# Side-chain changes in a nanobody against a beta-lactamase hydrolase-like protein

The target is a beta-lactamase hydrolase-like protein from Alphaproteobacteria.

Target sequence: MQDIKHITPDFAVSPQIAPVQLAELKAAGFTTVICNRPDHEDAGQPSFAEIKAAAQASGLEALHIPVTPGQTTKYDVVAFDTAVTTAQGKVLAYCRTGARAQSLFAAIRG

Starting nanobody, numbered sequentially along the chain: DVQLVESGGGLVQPGGSLRLSCAASESTLSGYMVAWYRQGPGEQRELVAVIFTDGDTIYADSVKGRFTISRDNAKNMVYLLMSNLRPEDTAVYYCNRGYRSPWGQGTQVTVSS

This is the structural model for those sequences.
Amino acid sequence: MQDIKHITPDFAVSPQIAPVQLAELKAAGFTTVICNRPDHEDAGQPSFAEIKAAAQASGLEALHIPVTPGQTTKYDVVAFDTAVTTAQGKVLAYCRTGARAQSLFAAIRG
Amino acid sequence: DVQLVESGGGLVQPGGSLRLSCAASESTLSGYMVAWYRQGPGEQRELVAVIFTDGDTIYADSVKGRFTISRDNAKNMVYLLMSNLRPEDTAVYYCNRGYRSPWGQGTQVTVSS
Repeated sequence: MQDIKHITPDFAVSPQIAPVQLAELKAAGFTTVICNRPDHEDAGQPSFAEIKAAAQASGLEALHIPVTPGQTTKYDVVAFDTAVTTAQGKVLAYCRTGARAQSLFAAIRG
Repeated sequence: DVQLVESGGGLVQPGGSLRLSCAASESTLSGYMVAWYRQGPGEQRELVAVIFTDGDTIYADSVKGRFTISRDNAKNMVYLLMSNLRPEDTAVYYCNRGYRSPWGQGTQVTVSS
């Protein structure tokens, strides 16, 4: 779990996570994971369905807000803003590297 | 962080209209994306409408065609005009200008015959 970048006390970004990591995220105090990756972006990428199943098994909420790099829409910004603003605790947002997730967070900060 | 103050709620009959207001006490709203949310009894807050700094708007499907979000930068206000109200619109309504803004107390809207 060394790849998590904490942006604020309640929001962090990371590269792709594996289903087995969801229990560690729960133990670290996260309540919500957001996937900003379309399915099938890279070979071997866990699907959102797999991440969601692992999140539910660990007591985490999982949301899918897929964004193609360079093609963020206002609808994506609103969906991301709503997810972060209404979350009950700490949020982890991930994509391939974390960059898309961090850019979405920057867009909702003001 | 700035707490926003919601007002304009009340009791209305189905099919009625209300205009909600969103004010900031110590900051301007004109530089911010502002959203209205609502929370019904026993429910989580859900998005209703958003107005962007450029004036573009986005609505939840459940309110499209019935609700209008707008802003008046000269008065430092954001509004939600609610028309053709239904019993399922009953909720406490909140405005918020994004992450790290505390929630206000909201304004109650009750749609009942």

All structures here are computer models, and their effects on binding are predicted rather than measured.

## Y99I

The binder's Tyr99, in CDR3, hydrogen-bonds to target Thr8 and rests against Thr8, Val84 and Phe105. Replacing it with isoleucine gives a predicted loss. Ile99 keeps Val84 and Phe105 and adds Thr85, but loses Thr8, probably because it is shorter and has no hydroxyl.

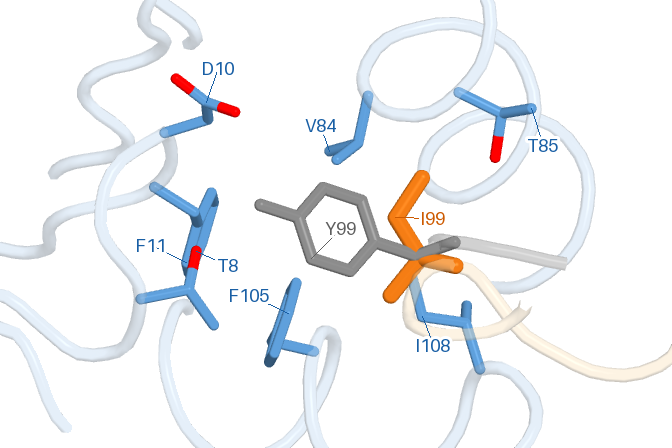
Y99I, with the old side chain gray, the new one orange, and target residues including Thr8, Val84 and Phe105 blue. Only one of the repeated predictions is pictured each time, with dashes for its possible hydrogen bonds; the text follows the consensus of the predictions, so the two can differ.

## D56Y

In CDR2, the binder's Asp56 lies against target Lys74 and forms a salt bridge with it. With tyrosine here, predicted binding is about the same. The ring still touches Lys74, and that contact may make up for the lost charge pair. Asp56 stays.

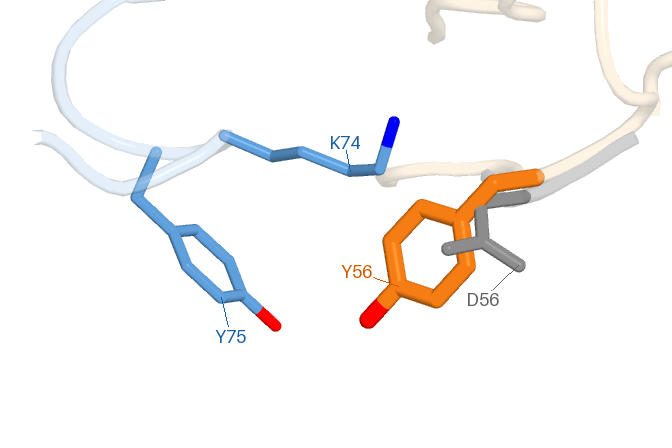
D56Y beside target Lys74 and Tyr75.

## M33H

Met33, in the binder's CDR1, touches target Val77 and Asp81. The histidine variant comes out behind in the prediction. His33 hydrogen-bonds to Asp81 but leaves Val77, and binder Ile58 loses target Lys74. One hydrogen bond apparently does not repay the lost packing.

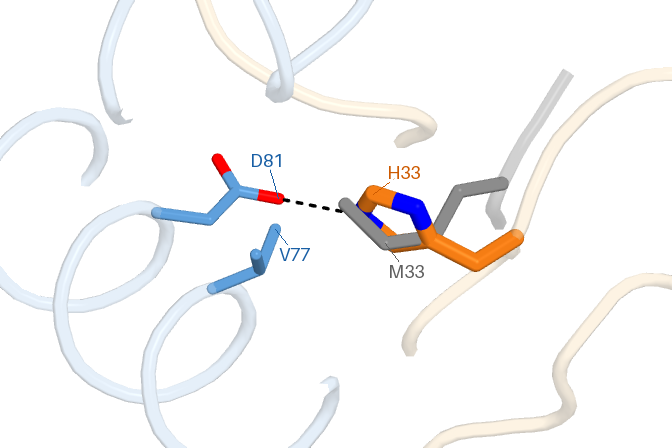
M33H with target Val77 and Asp81.

## D56N

This change gives binder Asp56, the partner of target Lys74, a neutral amide of similar size. Predicted binding is weaker. Asn56 only grazes the lysine. Tyrosine gave up the salt bridge but kept the packing, whereas asparagine gives up both, which may explain the difference.

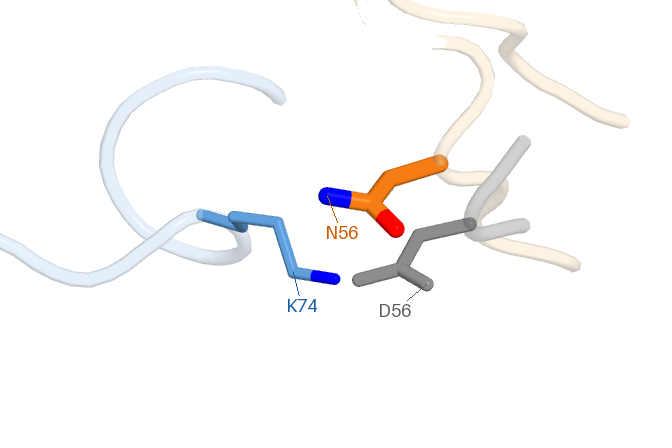
D56N next to target Lys74.

## S30R

The binder's Ser30, in CDR1, has no lasting contact with the target. Arginine leaves the prediction essentially unchanged. It finds no partner either, so the change is not kept.

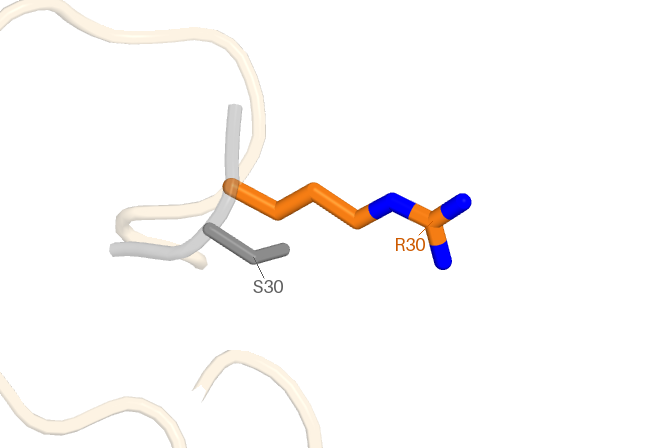
S30R, with no target residue near enough to draw.

## Y32S and M33K

Two CDR1 residues change together: Tyr32, which brushes target Gly110, and Met33, which touches target Val77 and Asp81. The pair brings a predicted gain and becomes the best design so far.

Ser32 makes no stable contact, while Lys33 forms a salt bridge with Asp81. Binder Asp56 and Tyr99 lose their packing against target Lys74 and Thr8, respectively. The new charge pair is a plausible source of the gain, though this variant cannot separate the two changes.

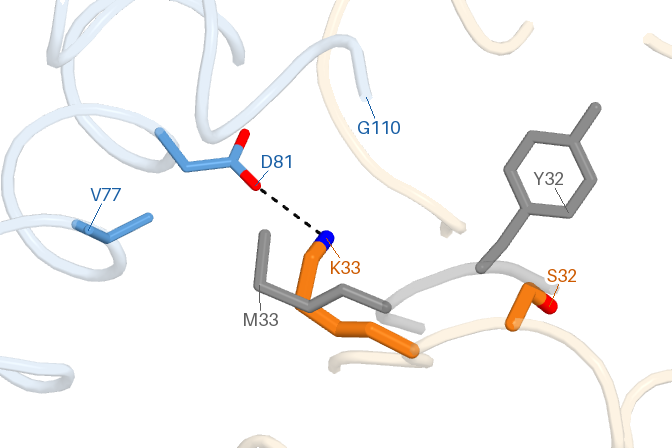
Y32S and M33K with target Val77, Asp81 and Gly110.

## R100G

Arg100, in the binder's CDR3, lightly touches target Thr8, Pro9 and Asp10. With glycine in its place, predicted binding is stronger, and the change is carried forward.

Gly100 itself has no regular contact. Binder Asp56 regains its packing against target Lys74, while Ile58 loses that lysine and Tyr99 loses its hydrogen bond to target Thr8. These contacts do not explain the gain, but a more flexible loop might settle more easily.

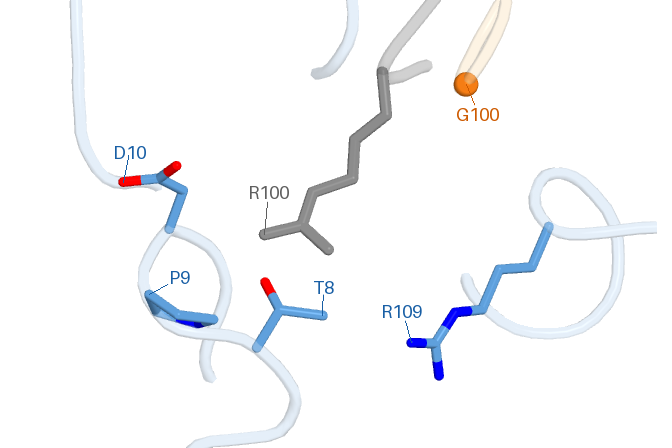
R100G near target Thr8, Pro9, Asp10 and Arg109.

## Y99N

Binder Tyr99 now lies against target Val84, Phe105, Ile108 and Arg109, and makes backbone hydrogen bonds with Asp81 and Thr85. Asparagine causes a large predicted loss. The backbone bonds and most contacts survive, but Val84 is lost. A small polar amide is probably a poor substitute for a ring on this largely hydrophobic patch.

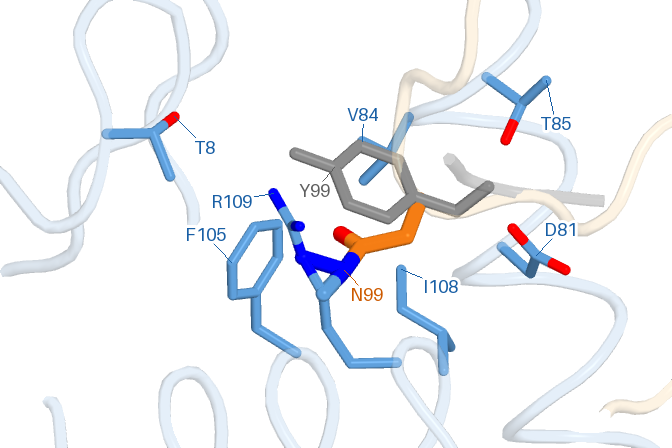
Y99N among target Val84, Phe105, Ile108 and Arg109.

## D56E and Y99F

Binder Asp56, which pairs with target Lys74 and hydrogen-bonds to Tyr75, is lengthened to glutamate. Binder Tyr99, on the target's Val84 and Phe105 patch, loses its hydroxyl. This variant falls behind the best design so far in the prediction.

Glu56 keeps the salt bridge but not the bond to Tyr75, and Phe99 keeps its contacts except for target Arg109. Both changes are conservative, yet each drops a contact, and either could be responsible.

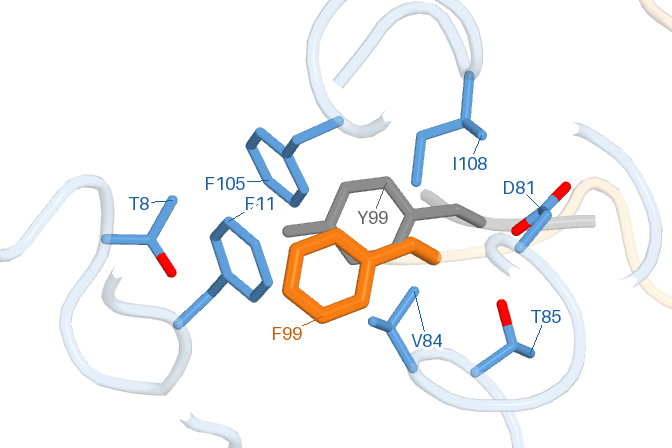
Y99F with target Val84, Thr85, Phe105 and Ile108.

## S32Y and K33R

Binder Ser32, which has no partner, returns to tyrosine, and Lys33, which touches target Val78 and pairs with Asp81, becomes arginine. The prediction is about level, so Ser32 and Lys33 stay.

Tyr32 meets target Gly110. Arg33 keeps the salt bridge and hydrogen-bonds to the target backbone at Ala107 and Ile108. However, binder Tyr99 loses both backbone hydrogen bonds, so gains and losses may cancel.

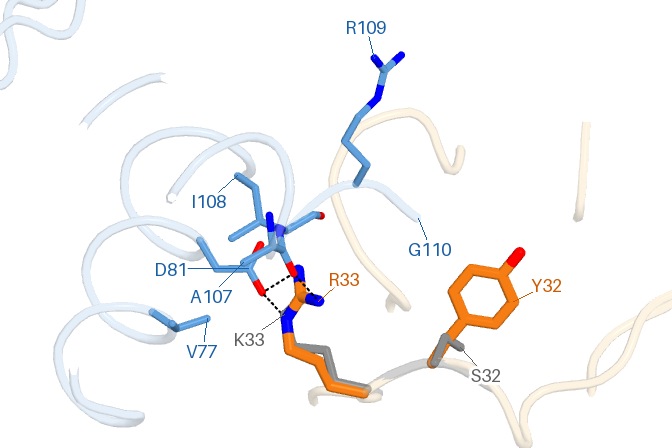
S32Y and K33R near target Asp81, Ala107, Ile108 and Gly110, with the old binder overlaid on the new pose.

## G98F

Gly98, in the binder's CDR3, makes only faint contact with target Asp81 and Thr85. Phenylalanine makes predicted binding much weaker. The ring reaches target Gly110, while neighboring Tyr99 trades its backbone bonds with Asp81 and Thr85 for one with Ile108. The added bulk seems to displace the loop from the target helix.

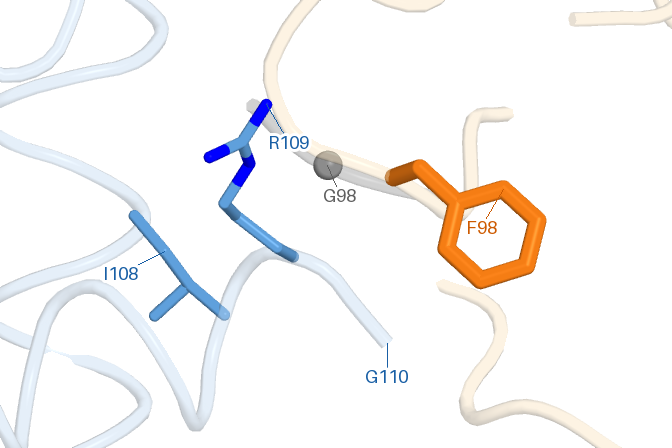
G98F near target Ile108, Arg109 and Gly110, with the old binder overlaid on the new pose.

## Y99V

Valine replaces binder Tyr99, which spans target Val84, Phe105, Ile108 and Arg109. The predicted loss is large. Val99 still touches the first three, but its backbone bonds move from target Asp81 and Thr85 to Ile108 and Gly110. As with isoleucine, being hydrophobic appears insufficient without tyrosine's size and shape.

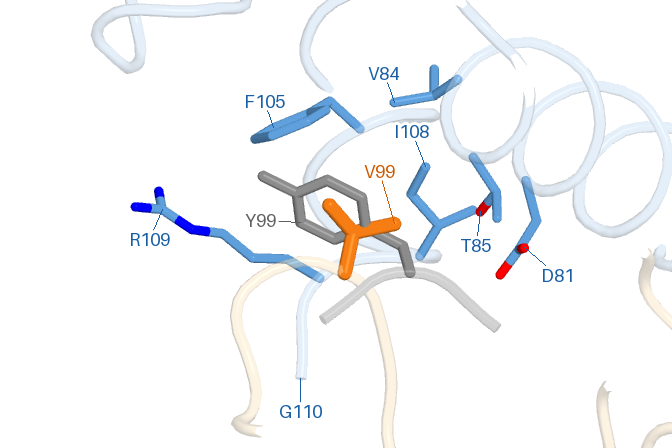
Y99V with target Val84, Phe105, Ile108 and Gly110.

## K33L

Binder Lys33, which touches target Val78 and pairs with Asp81, becomes leucine. This variant comes out far behind in the prediction. Leu33 scarcely reaches Asp81, and binder Tyr99 loses its backbone bond there. Binder Tyr37 gains a hydrogen bond to that aspartate, apparently too little to compensate. With position 33 changed alone, the result supports the value of the salt bridge.

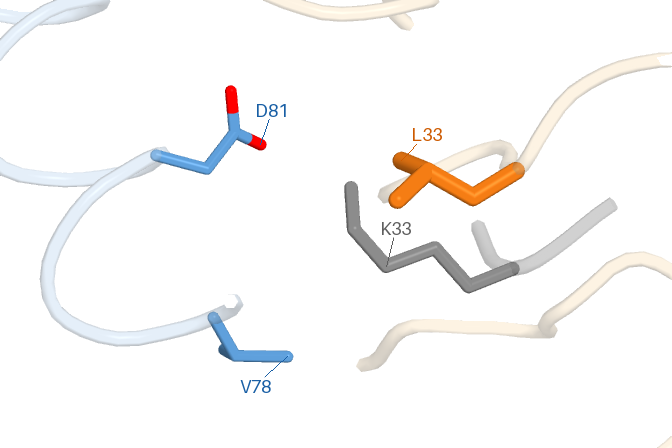
K33L beside target Val78 and Asp81.

## F52Y

The binder's Phe52, in CDR2, rests against target Lys74 and Val78. Adding a hydroxyl to make tyrosine yields a large predicted gain, and this becomes the best design so far.

The nanobody repositions, and Tyr52 lies against target Arg109. Binder Lys33 now touches Arg109 and Gly110 and hydrogen-bonds to the Arg109 backbone. Binder Asp54 loses its salt bridge to Lys74, and Asp56 pairs with Arg109. The benefit probably comes from this whole rearrangement around the arginine, whose flat, charged end suits both aromatic rings and carboxylates.

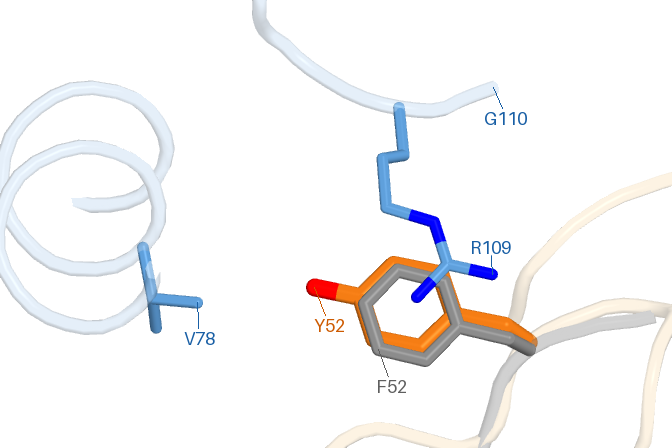
F52Y with target Val78, Arg109 and Gly110, with the old binder overlaid on the new pose.

## K33Q and Y52Q

Glutamine replaces both binder Lys33, which links target Asp81 to Arg109 and Gly110, and binder Tyr52, which lies against Arg109. Predicted binding is far weaker. The nanobody sits differently, with Gln33 just brushing target Val78 and Gln52 finding no consistent partner. Losing the charge, the ring or both could account for this.

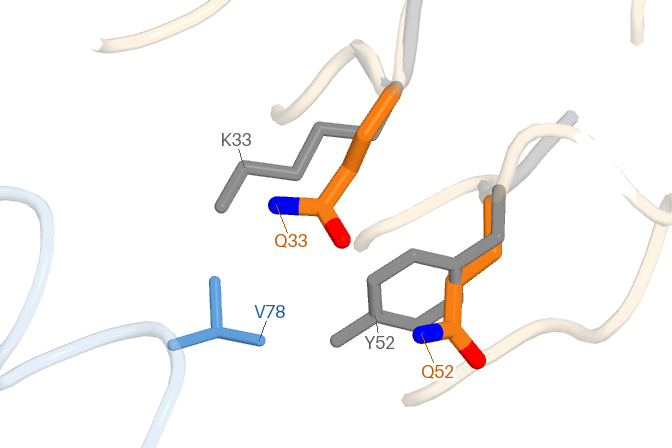
K33Q and Y52Q with target Val78, with the old binder overlaid on the new pose.

## G98P

Binder Gly98, which only skims target Thr85, becomes proline. A large predicted loss follows. Pro98 makes no lasting contact, and neighboring Tyr99 loses its backbone bond with Thr85 and a hydrogen bond to target Thr8 that is present in the best design so far. Together with G98F, this suggests that the loop needs glycine's small size or flexibility to position Tyr99.

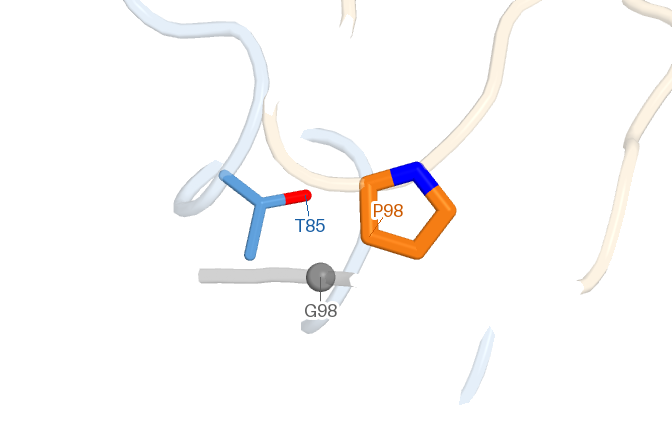
G98P beside target Thr85.

## D56T

Binder Asp56, now in a salt bridge with target Arg109, changes to threonine. The variant lands far behind in the prediction. Thr56 does not engage the target, and binder Lys33 loses its contacts with Arg109 and Gly110. The aspartate may hold the target's flexible end where other binder residues can reach it.

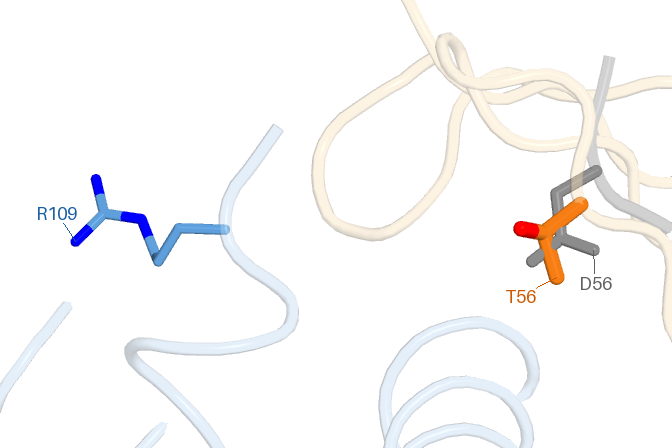
D56T near target Arg109.

## Y52K and Y99H

Lysine replaces binder Tyr52, which touches target Arg109, and histidine replaces binder Tyr99, which contacts target Thr8, Val84, Thr85 and Phe105. Predicted binding weakens sharply. The nanobody adopts another orientation, with Lys52 close to the like charge of target Lys74 and His99 only grazing Thr85. Repulsion and lost packing may both contribute.

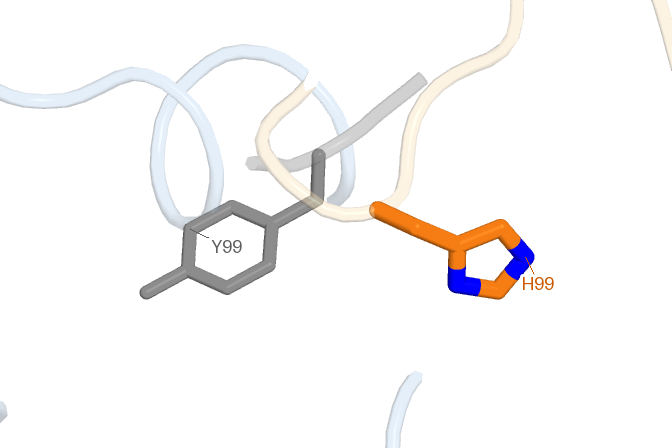
Y99H, with the old binder overlaid on the new pose and no target residue near enough to draw.

## T53S

Thr53, in the binder's CDR2, has a marginal contact with target Gly110. Serine makes no appreciable difference to the prediction. It has no stable contact, suggesting that threonine's methyl group contributes little. Thr53 stays.

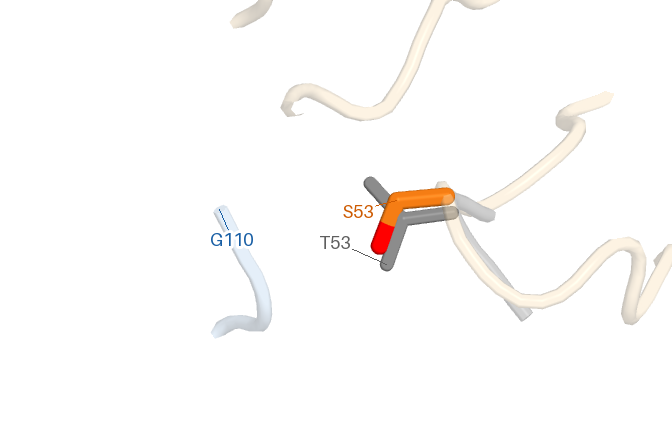
T53S near target Gly110.

## What this target wants from a binder

The best design overall carries Y32S, M33K, F52Y and R100G. Its predicted binding is much stronger than that of the starting nanobody, and its interface is modelled with confidence.

Final sequence: DVQLVESGGGLVQPGGSLRLSCAASESTLSGSKVAWYRQGPGEQRELVAVIYTDGDTIYADSVKGRFTISRDNAKNMVYLLMSNLRPEDTAVYYCNRGYGSPWGQGTQVTVSS

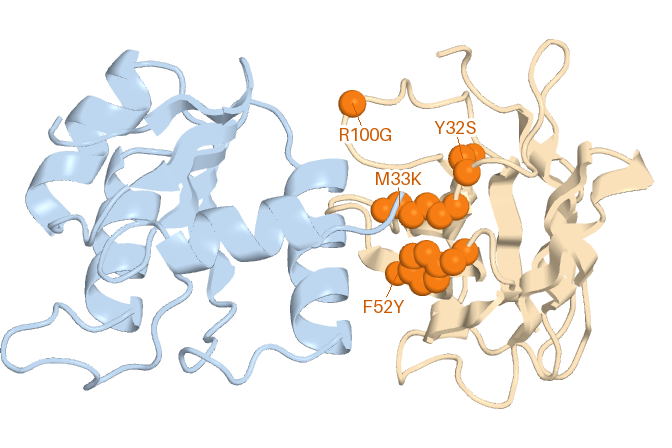
The final complex, with the target pale blue, the binder pale orange and the changed side chains as orange spheres.

The predictions favor a long, positive side chain at binder position 33, paired with target Asp81. Lysine serves, and arginine fares similarly when accompanied by Tyr32. Around target Arg109, they favor tyrosine at binder position 52 and aspartate at 56, with Asp54 supplying a further salt bridge.

In CDR3, they favor tyrosine at 99, covering target Val84 and Phe105 and hydrogen-bonding to Thr8, with glycine on either side. Binder Ile58 against target Lys74, Tyr75 and Val78, and framework residues Tyr37, Arg45, Leu47 and Trp103 along target Thr82, Thr85 and Thr86, add packing, though none was varied.

The predictions disfavor smaller residues at binder position 99, bulk or rigidity at 98, an uncharged residue at 33, and small neutral residues at 56. A positive charge at 52 is also suspect, although it was tried only alongside another change. The changes tried at positions 30 and 53, which have little or no contact with the target, make no clear difference.